Substitutions in a nanobody against L-rhamnose mutarotase

The target is a bacterial L-rhamnose mutarotase, an enzyme that interconverts the anomers of rhamnose. The site is a largely helical surface that mixes charged and hydrophobic side chains.

Target sequence: MERVASIMYLYPGNKEEYKKRHDELWPEMKEALKAHGAANYSIFLDEKTDTLFAYVEVEDKAIYDKIAETEICQKWWKYMAPIMKSNPNNSPVAVDLKEVFYLA

Starting nanobody: EVQLVESGGGLVQPGGSLRLSCTTSTSLSSIVYMGWYRQAPGKQRELVASIIDSGITTYADSMKGRFTISRDNARNTVFLEMNNLTTEDTAVYYCNAMRMSASGSVDDYWGQGTQVTVSS

Structures and outcomes here are all computed, with no measured affinity behind them. Numbering runs sequentially along each chain and follows no antibody scheme. Substitutions are always in the binder, and each mutant is built from and compared with the parent, the best design so far.

1. When I56->L in CDR2 and G104->L in CDR3 are introduced into the parent, predicted binding declines. I56 rests against target E17 and I83, whereas leucine only grazes R21 and I83. L104 lies against target P27 but loses glycine's backbone hydrogen bond to E28. Either loss could be responsible.

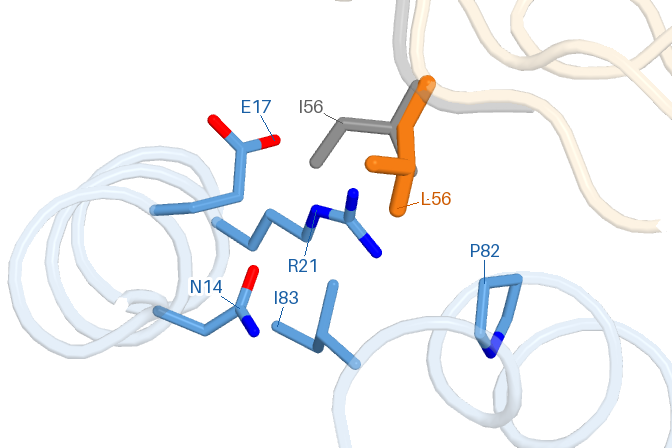
I56->L near target E17, R21 and I83, with the old side chain gray, the new one orange and target residues blue. Only one of the repeated predictions is pictured each time, with dashes for its possible hydrogen bonds; a bond that most other predictions lack is treated as absent in the text.

2. The predicted outcome of N96->T with S105->R, both in CDR3, is a large loss. N96 donates or accepts a hydrogen bond at target K78, and S105 only brushes target E28. The mutant cannot be placed reliably, so its contacts offer no explanation.

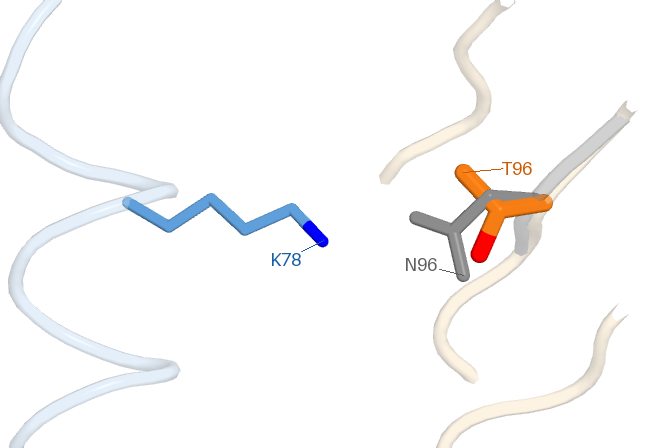
N96->T laid onto the parent's pose, beside target K78.

3. With V32->I in CDR1 and D107->G in CDR3, predicted binding is far weaker than the parent's. The nanobody docks differently: position 32 leaves target W26 for E69, and position 107, formerly at the edge of target K75, has no stable partner. Extra bulk or a looser loop could each disturb the fit.

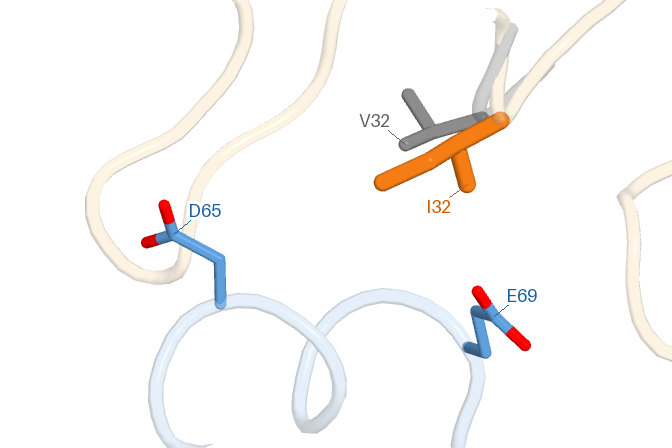
V32->I near target D65 and E69, with the parent laid onto the new pose.

4. When M98->W is made in CDR3, predicted binding holds steady. Tryptophan keeps methionine's contacts with target K75 and K78 and also reaches W26. Binder Y33 and S54 gain hydrogen bonds to target K78 and R21, but binder N96 loses its bond to K78 and I52 leaves R21. Gains and losses appear to cancel.

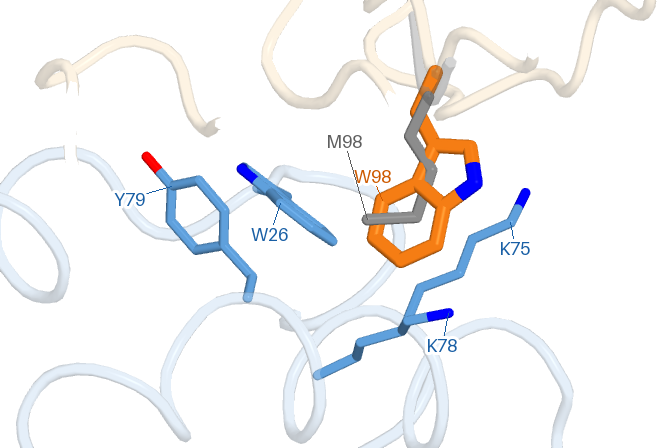
M98->W among target W26, K75, K78 and Y79.

5. The computed result of I52->Q in CDR2 is a large loss. Isoleucine sits against target R21 and Y79, while the glutamine mutant has no dependable docked position. A longer, flexible polar side chain may fit poorly here.

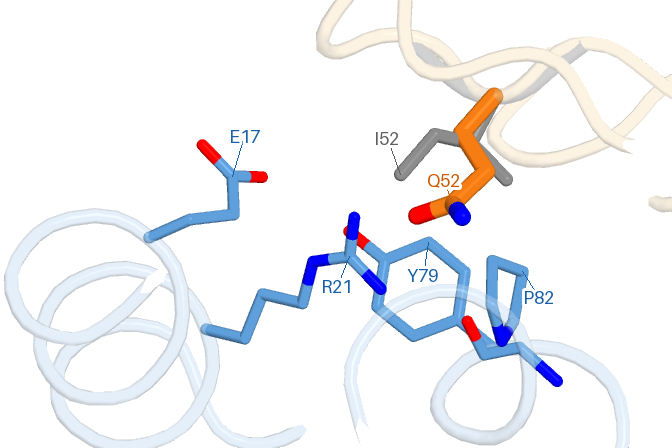
I52->Q laid onto the parent's pose, near target R21 and Y79.

6. With G104->S and D108->S in CDR3, binding is predicted to be far weaker. In the parent, G104 bonds to the backbone of target E28, and D108 lies at the fringe of target K75 and K78. No trustworthy pose emerges, and the two effects cannot be separated.

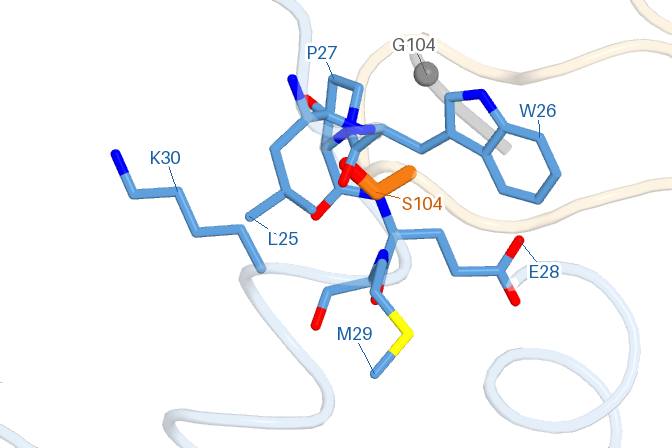
G104->S laid onto the parent's pose, beside target W26, P27 and E28.

7. When Y33->F in CDR1 and S105->G in CDR3 enter the parent, modelled binding declines. Without its hydroxyl, the ring at 33 moves from target K78 to Y79 and P82. Position 105 still just skims target E28, but its neighbor V106 loses a backbone hydrogen bond to E28 and contact with target I72. Both loops may contribute.

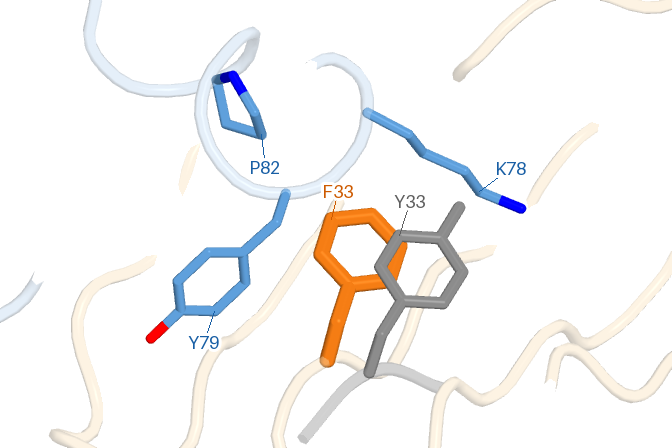
Y33->F near target K78, Y79 and P82.

8. The expected outcome of S54->Y in CDR2 with G104->V is a large loss. Serine's hydrogen bond to target E17 disappears, and tyrosine finds no lasting contact. V104 meets target P27 in place of the backbone bond to E28. Binder D53 trades its hydrogen bond to target Y79 for a salt bridge to K20, which apparently does not compensate.

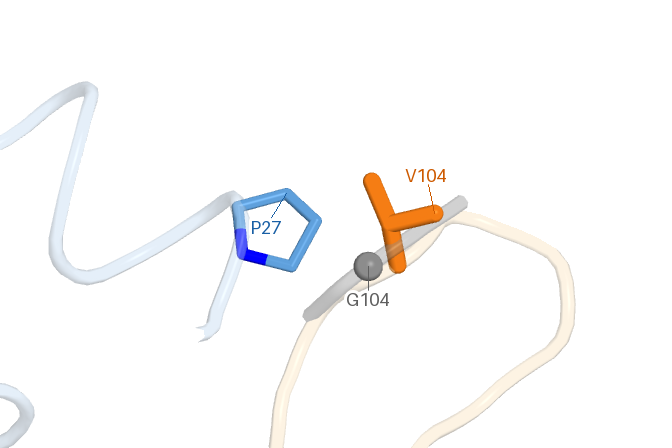
G104->V beside target P27.

9. With Y33->Q and G104->R, predicted binding is weaker than the parent's. The pose shifts. Q33 hydrogen-bonds to target R21 and the backbone of K78 and Y79, while R104 leaves target E28 for E24 and the backbone of L25. Meanwhile binder V32 loses target W26, and binder I52 and D53 lose their packing and hydrogen bond, respectively, with Y79. The new polar contacts seem a poor exchange for these.

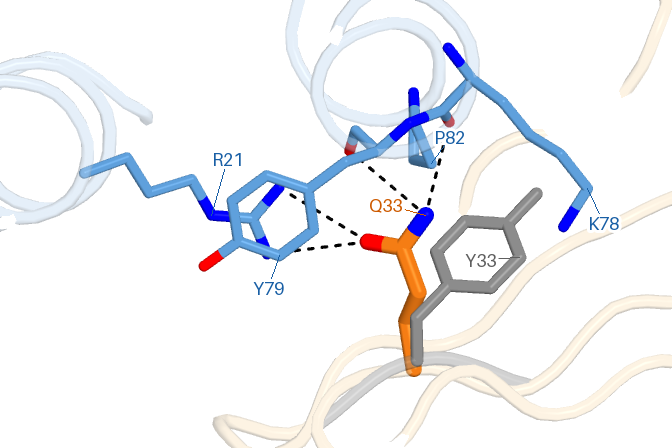
Q33 of the Y33->Q substitution near target R21, K78, Y79 and P82, with the parent laid onto the new pose.

10. When Y33->D is introduced alone, predicted binding declines. Aspartate touches target Y79 and gives up K78, despite the complementary charge. Tyrosine probably serves better by laying its ring along the lysine's hydrocarbon stem.

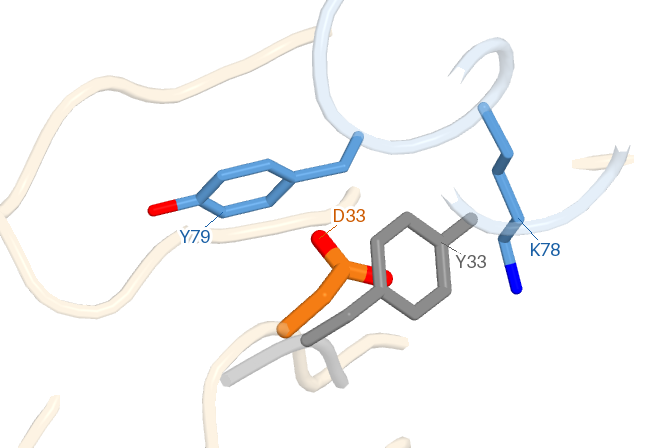
Y33->D beside target K78 and Y79.

11. The modelled outcome of G104->A alone is a loss. Like leucine and valine, alanine meets target P27 and forfeits the backbone bond to E28. A single methyl group is enough, suggesting that this bond needs glycine's close approach or backbone freedom.

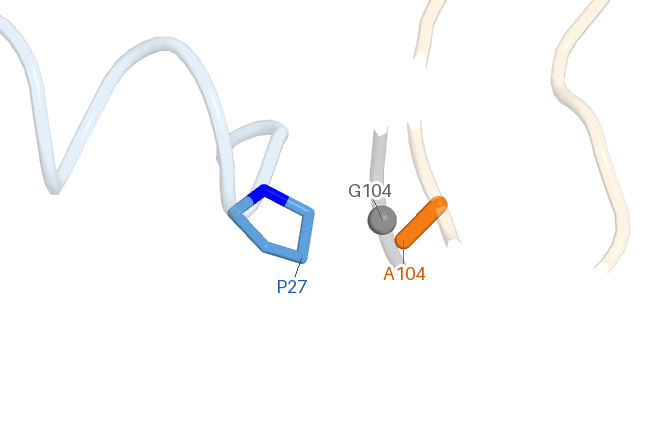
G104->A beside target P27.

12. With V106->P in CDR3, computed binding is far weaker. Proline keeps target W26 and the backbone bond to K75, but loses I72 and the bond to E28, consistent with its lack of an amide hydrogen. Binder S105 picks up E28, yet binder V32, I52 and S54 lose target W26, Y79 and E17, respectively.

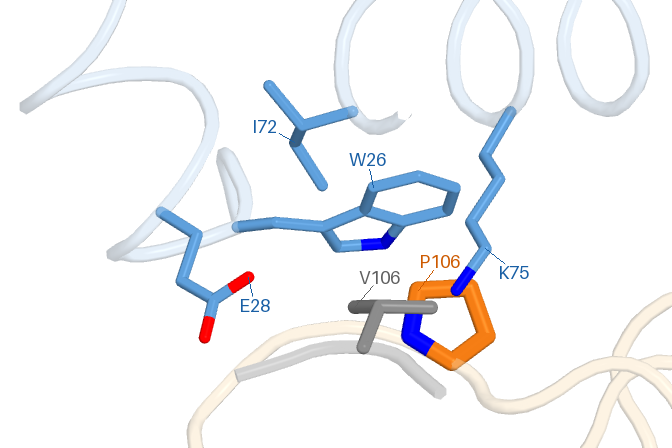
V106->P among target W26, E28, I72 and K75.

13. When D53->N in CDR2 and N96->Q are combined, predicted binding falls sharply. D53 loses its hydrogen bond to target Y79 on becoming neutral, and N96 loses its bond to target K78 on lengthening. Only glancing contacts remain, so both bonds may depend on exact chemistry and reach.

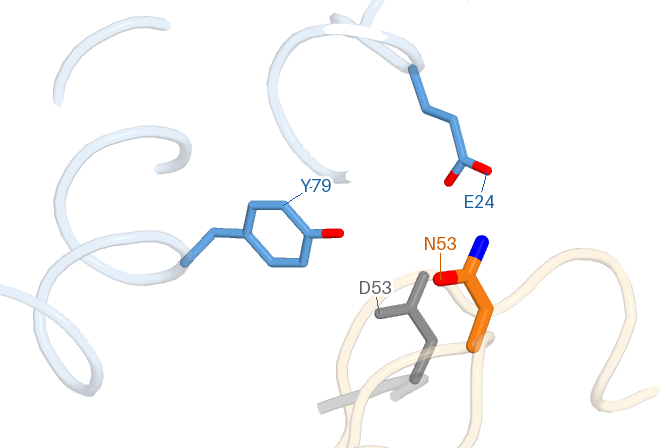
D53->N near target E24 and Y79.

14. The predicted effect of D53->R is a loss. Arginine holds no consistent contact, and binder V106 also leaves target I72. As with asparagine, the bond to target Y79 is gone, suggesting that its hydroxyl prefers a short carboxylate partner.

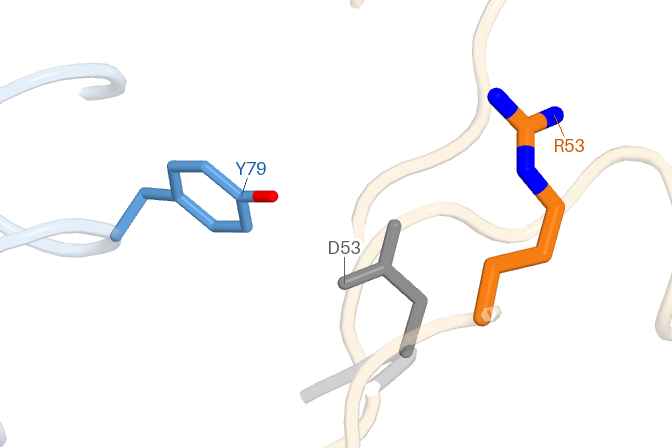
D53->R beside target Y79.

15. With M98->L, predicted binding is stronger than the parent's. Leucine lies against target K75 and K78 just as methionine does, so the contacts do not explain the gain. A compact, less flexible side chain may sit better on the lysine stems. This mutant becomes the parent.

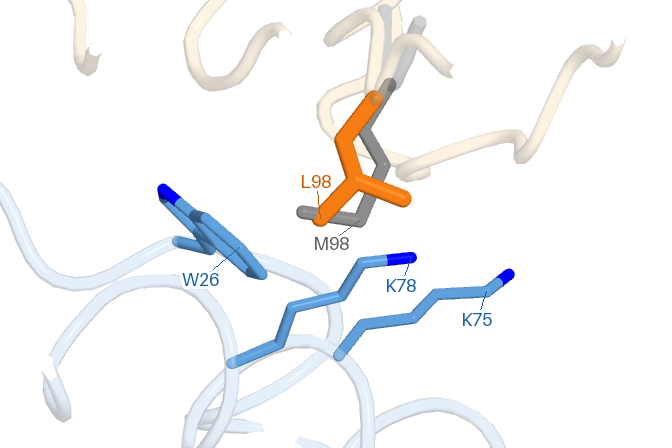
M98->L among target W26, K75 and K78.

16. When I52->T is added, predicted binding improves. Threonine keeps the packing against target R21 and Y79 and adds a hydrogen bond to R21, as does nearby binder S54. Unlike glutamine, it offers a polar group while retaining isoleucine's beta-branched shape, which may explain the difference. T52 is carried forward with L98.

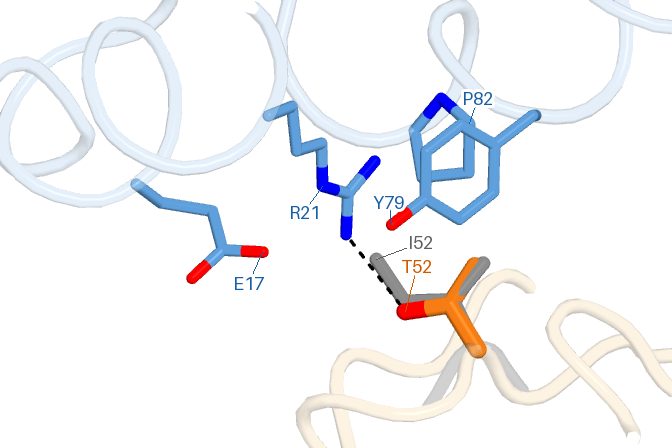
I52->T near target E17, R21 and Y79.

17. The computed outcome of D107->N is a large loss. Both side chains only skirt target K75, yet in CDR2, T52 and D53 lose packing against target Y79 and S54 loses its bond to target R21. The local contacts do not explain this. Since the glycine mutant also fares badly, the negative charge may matter near the target's lysines.

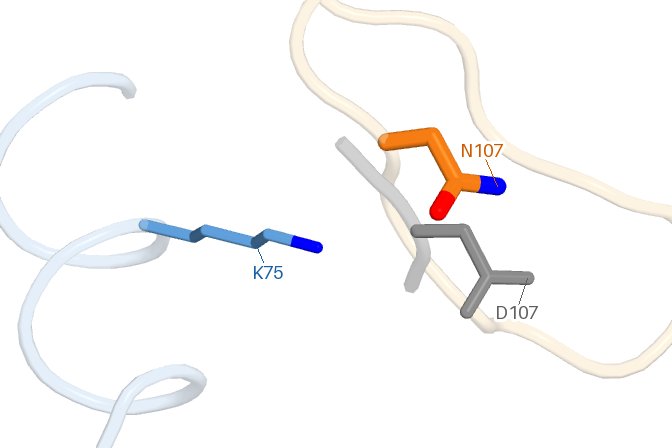
D107->N beside target K75.

18. With T58->R in CDR2 and M100->L in CDR3, predicted binding is stronger than the parent's. T58 by now only brushes target P82, whereas arginine lies along A81 and P82 and hydrogen-bonds to N90. L100 keeps methionine's contact with target W26. The added reach is a plausible cause, but neither substitution is tested alone. Both are kept.

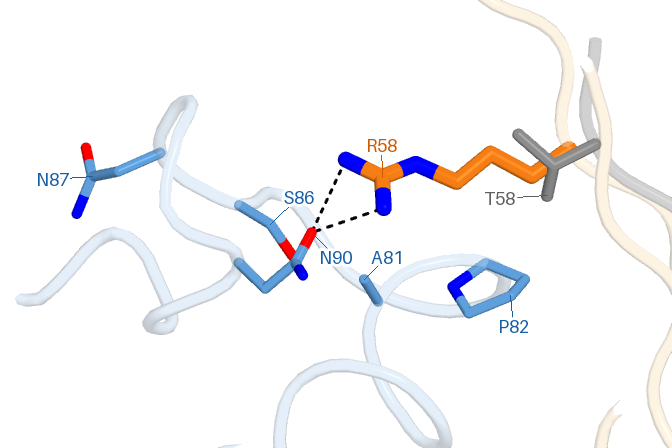
T58->R near target A81, P82 and N90.

The best design carries I52->T, T58->R, M98->L and M100->L. It is predicted to bind far better than the start, with a confidently modelled interface.

Final nanobody: EVQLVESGGGLVQPGGSLRLSCTTSTSLSSIVYMGWYRQAPGKQRELVASITDSGITRYADSMKGRFTISRDNARNTVFLEMNNLTTEDTAVYYCNALRLSASGSVDDYWGQGTQVTVSS

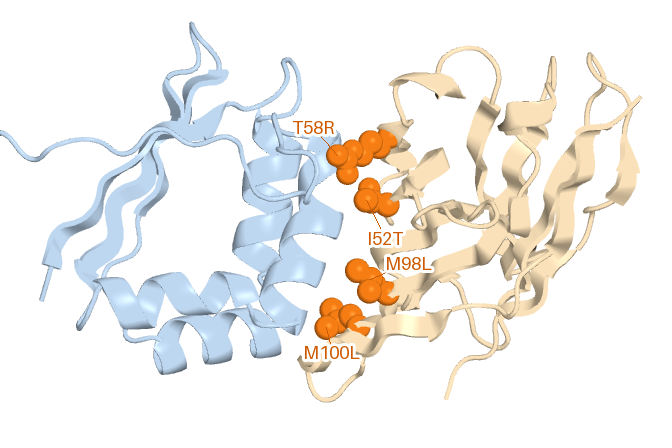
The final complex, with the target pale blue, the binder pale orange and side chains that differ from the start as orange spheres.

The predictions favor a binder that covers the target's hydrophobic surfaces while making short, well-placed hydrogen bonds. Target W26 takes aliphatic side chains at binder positions 32, 100 and 106. The stems of target K75 and K78 suit binder L98, with Y33 and a hydrogen bond from N96 also holding K78. Target E28 pairs with the backbone of binder G104 and V106.

In CDR2, small polar residues are favored at 52, 53 and 54 to bond with target R21, Y79 and E17. Binder I56 covers target P82 and I83, and R58 extends the interface to target N90.

The predictions disfavor any tested side chain at 104, proline at 106, glutamine at 52, and replacing Y33 or D53. They also favor keeping D107, however marginal its direct contact looks.